Student: The target is FliJ, a flagellar export protein from Chromobacterium. Its helical site mixes greasy side chains with lysines and arginines, so how does a binder cover the former while accommodating all that positive charge?

Here is the target: MSVENRLKNLSCLKAIQRVRVEKLEKDLALLNQQRDAYLKNIQSLQHMFDSMRVSGASCALEMNRADYRRQVLEMVKLHQWELSVHEAKMQAGREQLWQSALVQKKWEGAYEKVEKQYCHLQKVKEQKQQDELASQIFLRQPLIC

Here is the starting minibinder, 71 residues long: MSEEEREIEEILRRLIERSDRVLDKIFSLADEIEEAEDKGASDEEIDELIDEAKAFINLYKAYREAIRRLQ

Predicted structure:
């Protein structure tokens, strides 16, 4: 396989991996926005629960308020559980991003190594062409006897 | 919402779904190439995988262009 073909192949792999990292970063940003929404919803429900005081009103009203407060507390617990599942998903995404970033660095390094080899070969080729031209100019000079 | 707008939105949804599947295939091929290299696969085997990846990259670009024109 030529050095030029290897550069093209490594350029392809490098580009693919860059897109993969960018997609994972975008996915994590979206997950973080969703996490913020969970936190805001939990805060709103906790405020509703804290603002509902059981007063010395009639027993029927106090029982209705206590039942409603219990339902809100159950909603808070459900949202907290959903948040914990979401945070685990975010952690898995961060691990994927870390691994993908390592692979990106691998392909970037491989590309740079082959690119340096290519540039060196071109410099050697150009030097040989310059040496050949100089030799041809020297040989055209008349011999003095 | 007009019937024409609904039809365009459905076409866009399908194109986006298909472009995402193509992108997943491209990532899978990159993983296959890395695994093949680690196992010492021949240059010819790796070239075939890269050629396949390039074909899917071209297909992905076509989906993205179609999506752009409909937006």
């Amino acid at each position: 396989m030529s050095v030029e073909n290897r550069l093209k192949n490594l350029s392809c792999l490098k580009a693919i991996q860059r897109v993969r990292v960018e997609k994972l970063e975008k996915d994590l940003a979206l997950l973080n926005q969703q996490r913020d929404a969970y936190l805001k919803n939990i805060q709103s429900l906790q405020h509703m629960f804290d603002s509902m005081r059981v007063s010395g009103a009639s027993c029927a009203l106090e029982m209705n308020r206590a039942d409603y407060r219990r339902q809100v507390l159950e909603m808070v617990k459900l949202h907290q559980w959903e948040l914990s599942v979401h945070e685990a998903k975010m952690q898995a995404g961060r691990e994927q991003l870390w691994q993908s970033a390592l692979v990106q660095k691998k392909w970037e390094g491989a590309y740079e190594k082959v690119e340096k080899q290519y540039c060196h070969l071109q410099k050697v080729k150009e030097q040989k062409q310059q040496d050949e031209l100089a030799s041809q100019i020297f040989l055209r000079q008349p011999l003095i006897c | 919402m007009s019937e024409e707008e609904r039809e365009i939105e459905e076409i866009l949804r399908r194109l986006i779904e298909r472009s995402d599947r193509v992108l997943d295939k491209i990532f899978s091929l990159a993983d296959e190439i890395e695994e093949a290299e680690d196992k010492g696969a021949s240059d010819e085997e790796i070239d075939e995988l890269i050629d396949e990846a390039k074909a899917f990259i071209n297909l992905y670009k076509a989906y993205r262009e179609a999506i752009r024109r409909l937006q």

Tutor: Every structure and outcome we discuss is computed, and none comes from an assay. Binder helix 1 starts against target Leu13, Ile16, Arg20 and Trp107, and helix 2 runs past target Met1, Asn9 and Cys12. Each round changes the reference, meaning the best binder so far.

Student: Round 1 is A30E+E34M. Binder Ala30 grazes target Ile16, while Glu34 lies against target Val103 and Trp107 and pairs with Lys106. What happens to binding?

Tutor: It is predicted to improve, so this becomes the reference. The binder shifts, with Glu30 resting on target Ile16 and taking over the Arg20 salt bridge from binder Asp31. Met34 covers target Trp107. Charge pairing and nonpolar contact may both help, but they arrive together.

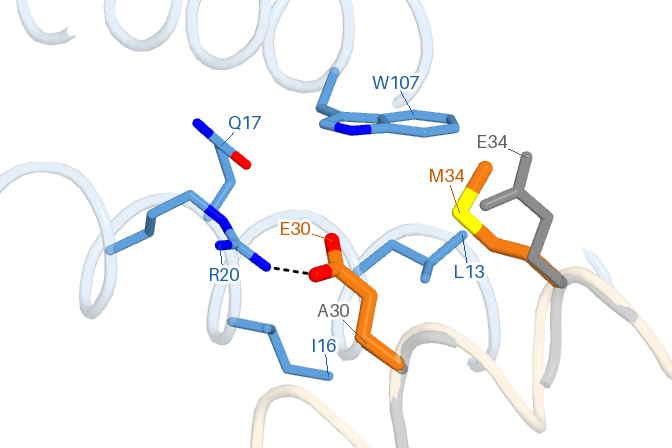
A30E+E34M, with old side chains gray, new ones orange, and target residues, including Arg20 and Trp107, blue. In every panel, a dashed line is a polar contact in that particular model; the text goes by what most predictions agree on, which may be fewer bonds.

Student: Round 2 is E30A+D51T+R64L. Glu30 pairs with target Arg20, Asp51 with Lys8, and Arg64 sits against the target's like-charged Lys26. Does this reduce binding?

Tutor: Yes, predicted binding falls sharply. The pose moves, Ala30 only brushes the target, and Thr51 and Leu64 make no lasting contact. Losing the acids probably outweighs any relief from repulsion.

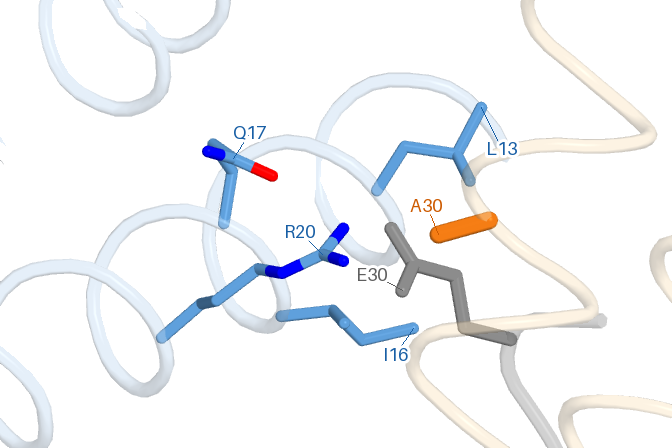
E30A beside target Ile16 and Arg20.

Student: Round 3 is I26Q+F27Q+E30A. All three old residues touch target Ile16, and the last two also reach Arg20. What does that do to affinity?

Tutor: Predicted affinity stays about level, and the reference stands. The glutamines make only glancing contact, but Ala30 rests on target Ile16, and binder Met34 and Glu37 gain packing. That may compensate, so Glu30 is not always essential.

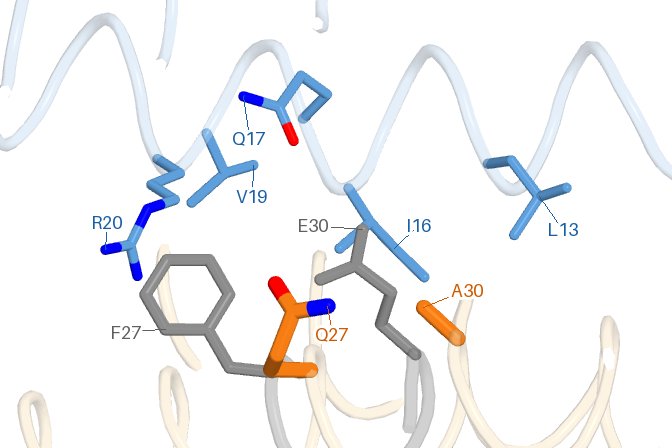
E30A and F27Q near target Ile16, Val19 and Arg20.

Student: In round 4, Phe27 touches target Ile16 and Arg20, Ile50 touches Lys8, Asn9 and Cys12, and Arg64 adjoins Lys26. True or false: F27D+I50Y+R64D strengthens binding.

Tutor: False; modelled binding is essentially unchanged. Asp27 pairs with target Arg20, Asp64 with Lys26, and Tyr50 reaches Leu13. Polar links to target Asn5, Lys8 and Asn9 disappear, perhaps cancelling the gains.

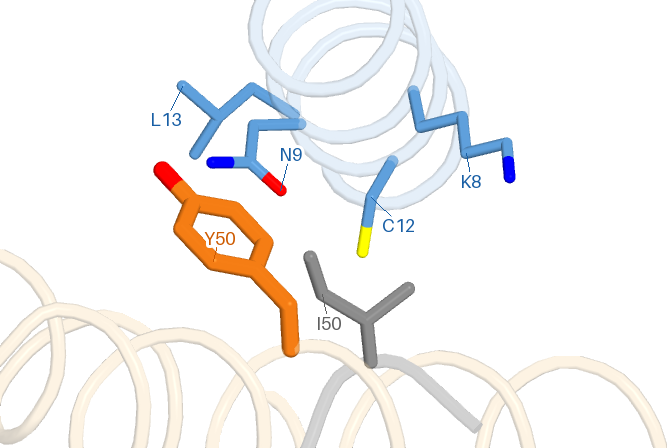
I50Y among target Lys8, Asn9, Cys12 and Leu13.

Student: Explain round 5, L23F+D47E. Leu23 leans on target Lys23, and Asp47 pairs with target Lys8.

Tutor: It badly impairs predicted binding. Yet Phe23 spreads across target Val19, Arg20 and Lys23, and Glu47 keeps the salt bridge. The contacts don't explain this loss.

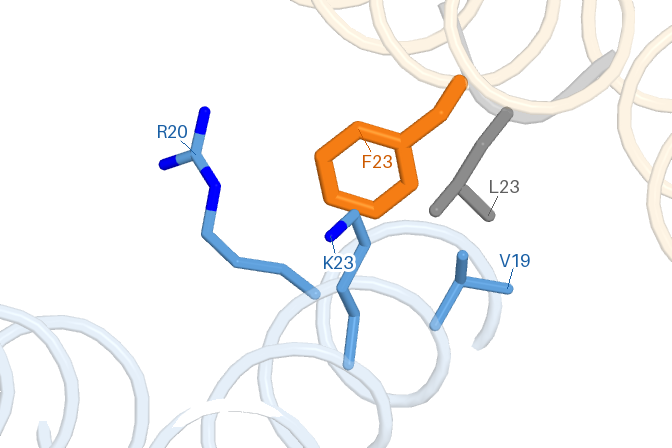
L23F beside target Val19, Arg20 and Lys23.

Student: Round 6 is E30A+K54Q. Glu30 engages target Ile16 and Arg20, while Lys54 skims Lys8. Does binding drop?

Tutor: Yes, steeply, in the prediction. Both replacements make little contact, and the binder shifts, losing polar links to target Asn5, Lys8 and Asn9. Glu30 may help hold the pose, although round 3 manages without it.

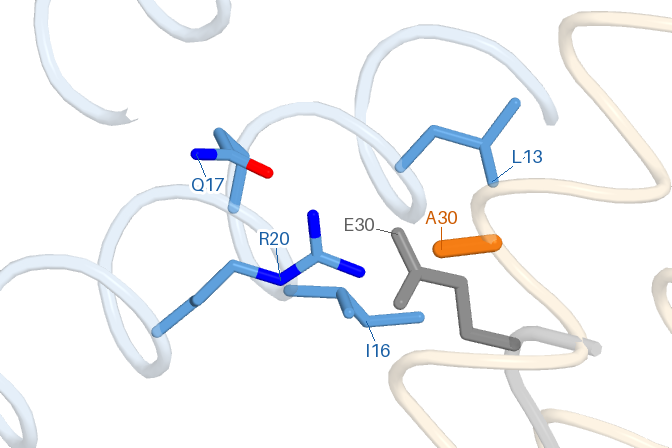
E30A with target Leu13, Ile16, Gln17 and Arg20.

Student: Round 7 is L23Q+D43N+I57D. Leu23 touches target Lys23, Asp43 hydrogen-bonds to Asn5, and Ile57 rests on Ala15. Tell me what happens to affinity.

Tutor: Computed affinity is far lower. In a shifted pose, Gln23 and Asn43 hardly reach the target, and Asp57 has no stable partner. Making nonpolar contact residues polar or charged is a plausible cause.

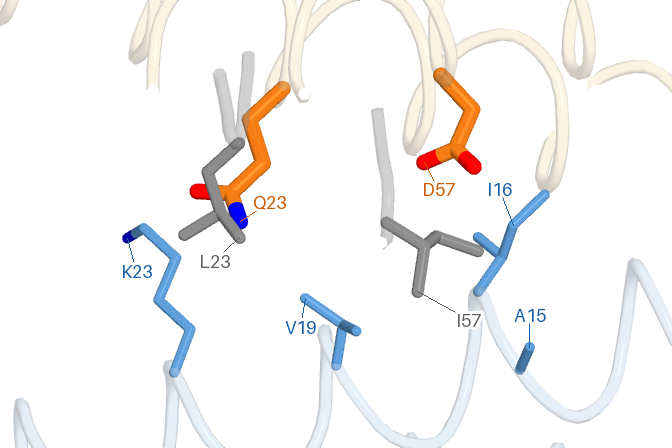
L23Q and I57D near target Ala15, Val19 and Lys23.

Student: In round 8, Phe27 and Glu30 both meet target Ile16 and Arg20, and Glu37 hydrogen-bonds to Asn9. True or false: F27V+E30Y+E37Q strengthens binding.

Tutor: False; predicted binding is much weaker. No reliable placement emerges, so there are no new contacts to interpret. Shrinking one side chain while putting a bulky ring in place of its acidic neighbour may spoil the fit.

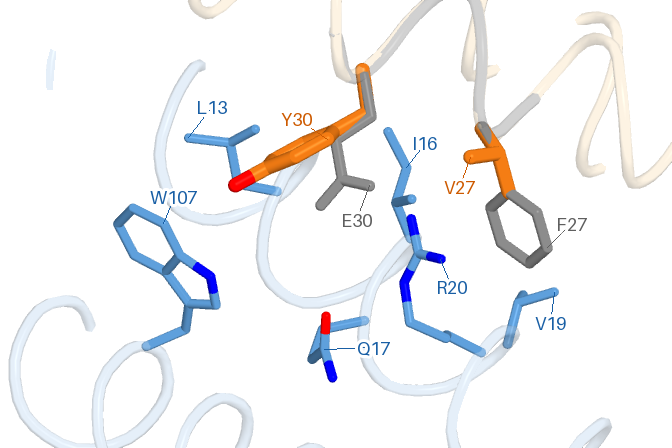
E30Y and F27V overlaid on the earlier pose, near target Ile16 and Arg20.

Student: Round 9 is I50M+A53V+K54R. Ile50 contacts target Lys8, Asn9 and Cys12, Ala53 grazes Cys12 and Ile16, and Lys54 skims Lys8. How does binding respond?

Tutor: It is predicted to strengthen, making this the new reference. Met50 covers target Asn9, Cys12 and Leu13, while Val53 remains marginal. Arg54 hydrogen-bonds to target Asn9 and lies against Lys8 despite their like charges.

The binder also resettles: Glu30 hydrogen-bonds to target Trp107, and binder Asp31 and the Phe27 backbone engage target Arg20. Flexible methionine and arginine's long reach may favor this seating, though no single change can be credited.

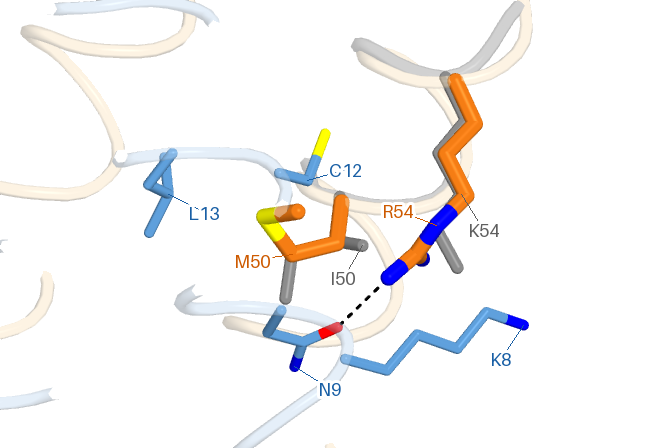
I50M and K54R with target Lys8, Asn9, Cys12 and Leu13.

Student: Round 10 is I46M+R54Q. Ile46 touches target Met1, and Arg54 meets Lys8 and Asn9. Does this reduce binding?

Tutor: Yes, modelled binding weakens. Met46 loses steady contact and Gln54 merely brushes target Cys12. The pose shifts and those newly gained helix 1 bonds vanish, suggesting that Arg54, Ile46 or both support that seating.

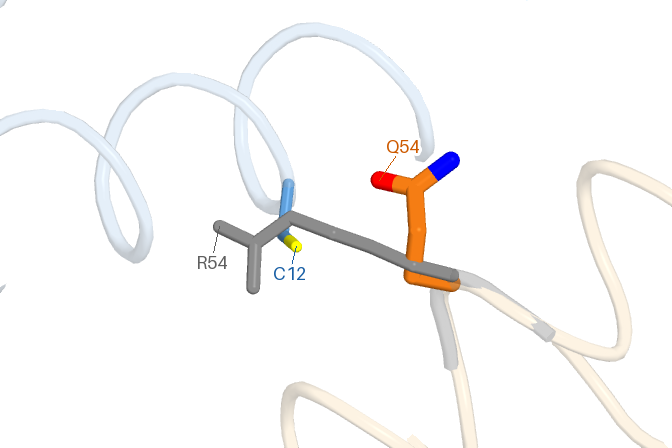
R54Q beside target Cys12.

Student: Round 11 is I26D+D38Y. Ile26 rests on target Ile16, and Asp38 just reaches Lys106. What becomes of affinity?

Tutor: It is predicted to fall greatly, with no dependable pose. Burying a carboxylate against target Ile16 would cost it its surrounding water, which could explain why neutral glutamine is tolerated in round 3. Tyr38 may also contribute.

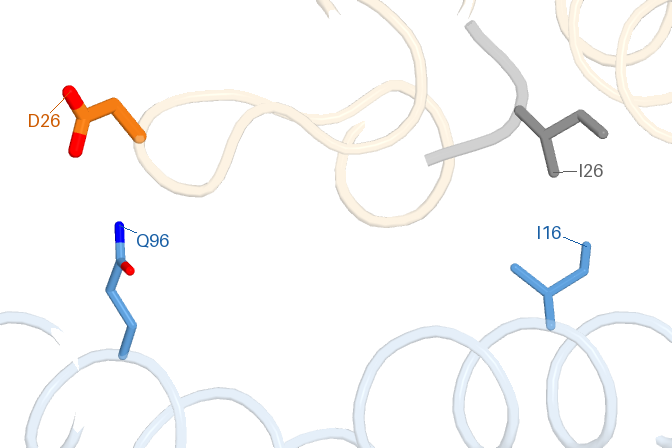
I26D overlaid on the earlier pose, with target Ile16 and Gln96.

Student: In round 12, Met34 covers target Val103 and Trp107, Asp43 holds Met1, and Arg54 meets Lys8 and Asn9. True or false: M34K+D43V+R54L strengthens binding.

Tutor: False; computed binding gets weaker. Lys34 and Val43 have no persistent contacts, and Leu54 settles on target Cys12 as the binder moves. Lysine probably suits the nonpolar patch poorly, and the other two side chains cannot hydrogen-bond.

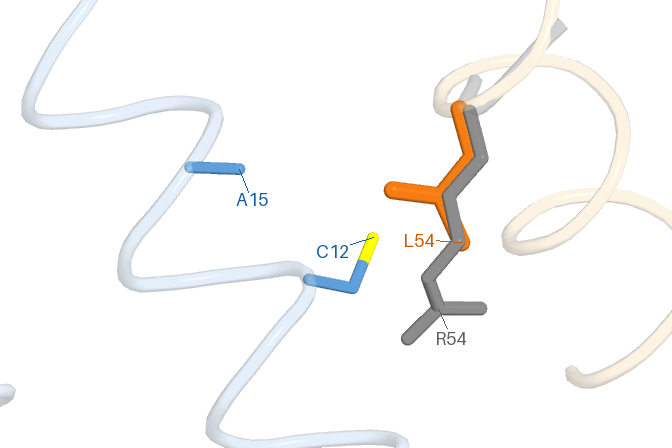
R54L near target Cys12 and Ala15.

Student: Explain round 13, I26V+I57V. Both isoleucines lie against target Ile16.

Tutor: Predicted binding is about the same, so the reference stays. Both valines still touch target Ile16, suggesting that a slightly smaller nonpolar side chain suffices.

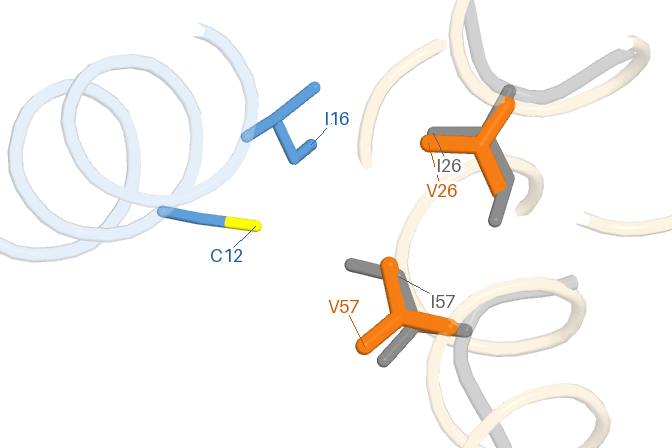
I26V+I57V with target Cys12 and Ile16.

Student: Round 14 is E37F+D47V+M50D. Glu37 touches target Trp107, Asp47 hydrogen-bonds to Asn5 and Asn9, and Met50 covers Asn9, Cys12 and Leu13. Is binding reduced?

Tutor: Yes, the predicted loss is large. Phe37 and Val47 find no regular partners, Asp50 only grazes target Arg6 and Asn9, and the shifted binder loses Glu30's bridge to target Arg20. Removing hydrogen bonds and nonpolar cover together likely unseats helix 2.

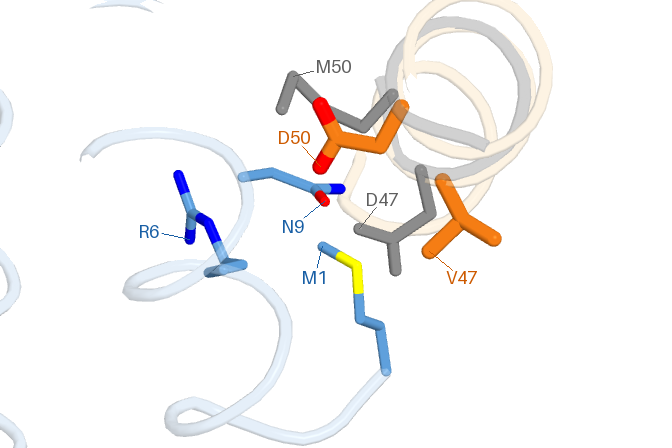
M50D and D47V near target Met1, Arg6 and Asn9.

Student: Round 15 is F27N+E30Q. Phe27 spans target Ile16, Val19 and Arg20, while Glu30 meets Ile16, Gln17, Arg20 and Trp107. What does this do to affinity?

Tutor: It lowers expected affinity severely. Asn27 touches only target Arg20. Gln30 hydrogen-bonds to target Gln17 and the Leu13 backbone, but those bonds apparently cannot replace the salt bridge, the Trp107 bond and the aromatic cover combined.

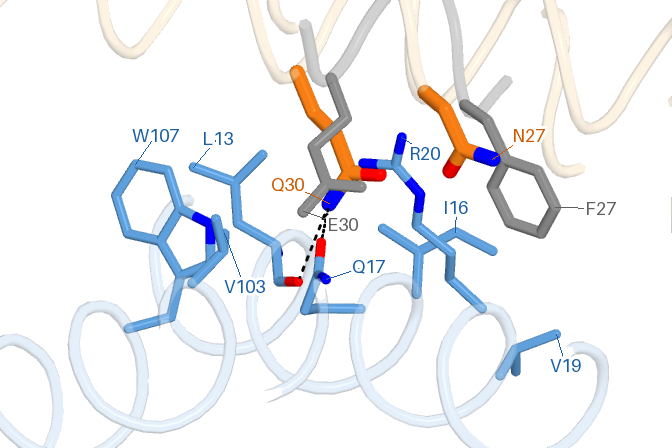
F27N+E30Q near target Leu13, Ile16, Gln17 and Arg20.

Student: In round 16, Asp31 pairs with target Arg20, Glu37 touches Trp107, and Asp43 holds Met1. True or false: D31T+E37V+D43R strengthens binding.

Tutor: False; predicted binding declines. Thr31 scarcely reaches target Arg20, which also loses its bridge to binder Glu30. Val37 disengages, and Arg43 lies against target Arg6. Trading away acids and adding positive charge probably suits this basic surface poorly.

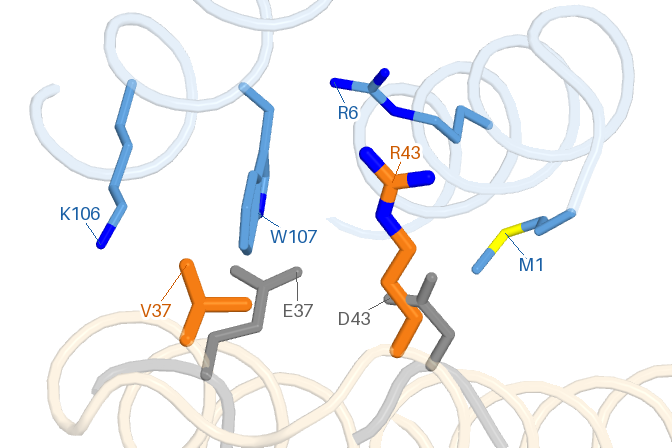
D43R and E37V with target Met1, Arg6 and Trp107.

Student: Explain round 17, E37M+D47N. Glu37 leans on target Trp107, and Asp47 bonds to Asn5 and Asn9.

Tutor: Modelled binding hardly moves, and the reference is kept. Met37 preserves the packing and Asn47 the hydrogen bonds, so neither contact seems to require a charge.

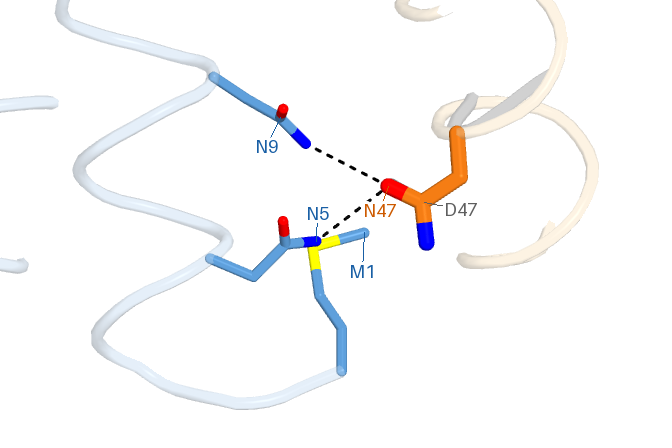
D47N beside target Met1, Asn5 and Asn9.

Student: Round 18 is E30N+I33W. Glu30 bonds to target Arg20 and Trp107, and Ile33 touches Leu13. Does this reduce binding?

Tutor: Yes, according to the prediction. Trp33 reaches target Leu10, Leu13 and Trp107, while Asn30 hydrogen-bonds to Gln17 but lacks glutamate's links to Arg20 and Trp107. Either the extra packing fails to repay that loss or the large ring itself disturbs the fit, as far as one can infer.

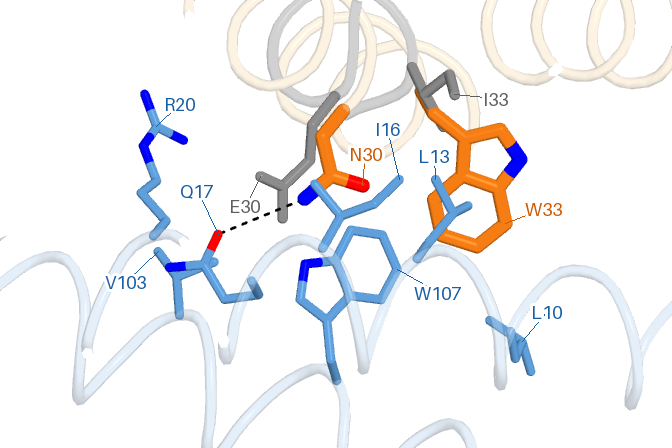
E30N+I33W near target Leu10, Leu13, Arg20 and Trp107.

Student: In round 19, Glu37 touches target Trp107, and Asp43 hydrogen-bonds to the backbone of target Met1. True or false: E37S+D43N strengthens binding.

Tutor: False; predicted binding is essentially unchanged. Ser37 loses contact, while Asn43 stays against target Met1 without the hydrogen bond. These interactions seem dispensable, or new contacts with target Lys106 make up for them.

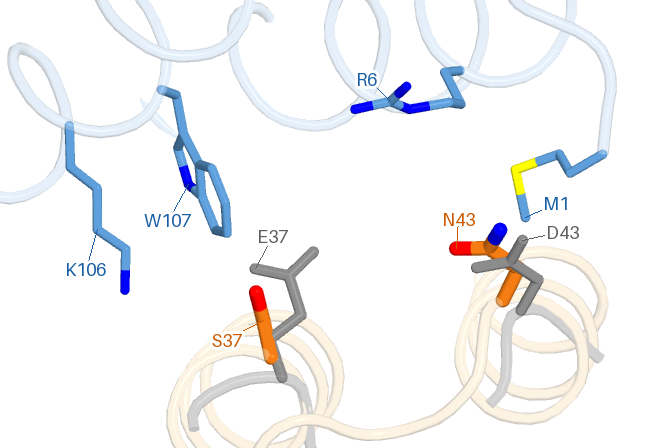
E37S+D43N with target Met1, Lys106 and Trp107.

Student: Which design comes out best overall?

Tutor: The one from round 9, carrying A30E+E34M+I50M+A53V+K54R. It is predicted to bind far better than the starting design, and its interface is modelled with confidence.

Its sequence is: MSEEEREIEEILRRLIERSDRVLDKIFSLEDEIMEAEDKGASDEEIDELMDEVRAFINLYKAYREAIRRLQ

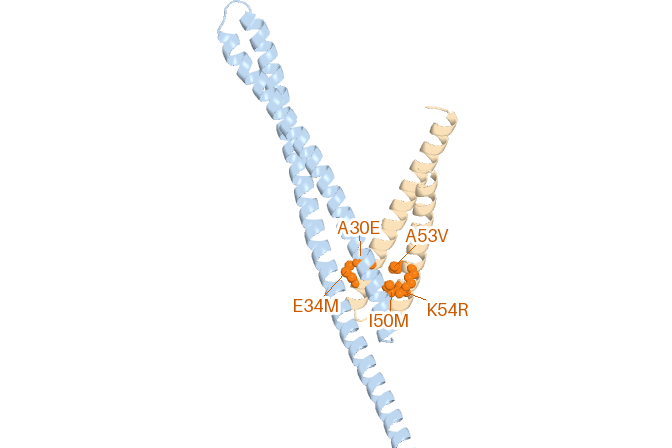
The final complex, with the target pale blue, the binder pale orange and the changed side chains as orange spheres.

Student: So what does this target want from a binder?

Tutor: The predictions favor nonpolar cover along target Cys12, Leu13 and Ile16, supplied by binder Ile26, Phe27, Ile33, Met50 and Ile57, with Met34 over target Val103 and Trp107. Valine also serves at 26 and 57. Beside that strip, they favor acids at 30 and 31 facing target Arg20, aspartate or asparagine at 47 for target Asn5 and Asn9, and arginine at 54 reaching Asn9. Binder position 37 is fairly forgiving.

They disfavor designs with aspartate at the nonpolar positions 26, 50 or 57, or positive charge at 34 or 43. Most designs lacking Glu30 also fare worse, and larger rings at 23 or 33 add contacts without a predicted benefit. Because the changes come in groups, each of these preferences is an inference from combinations.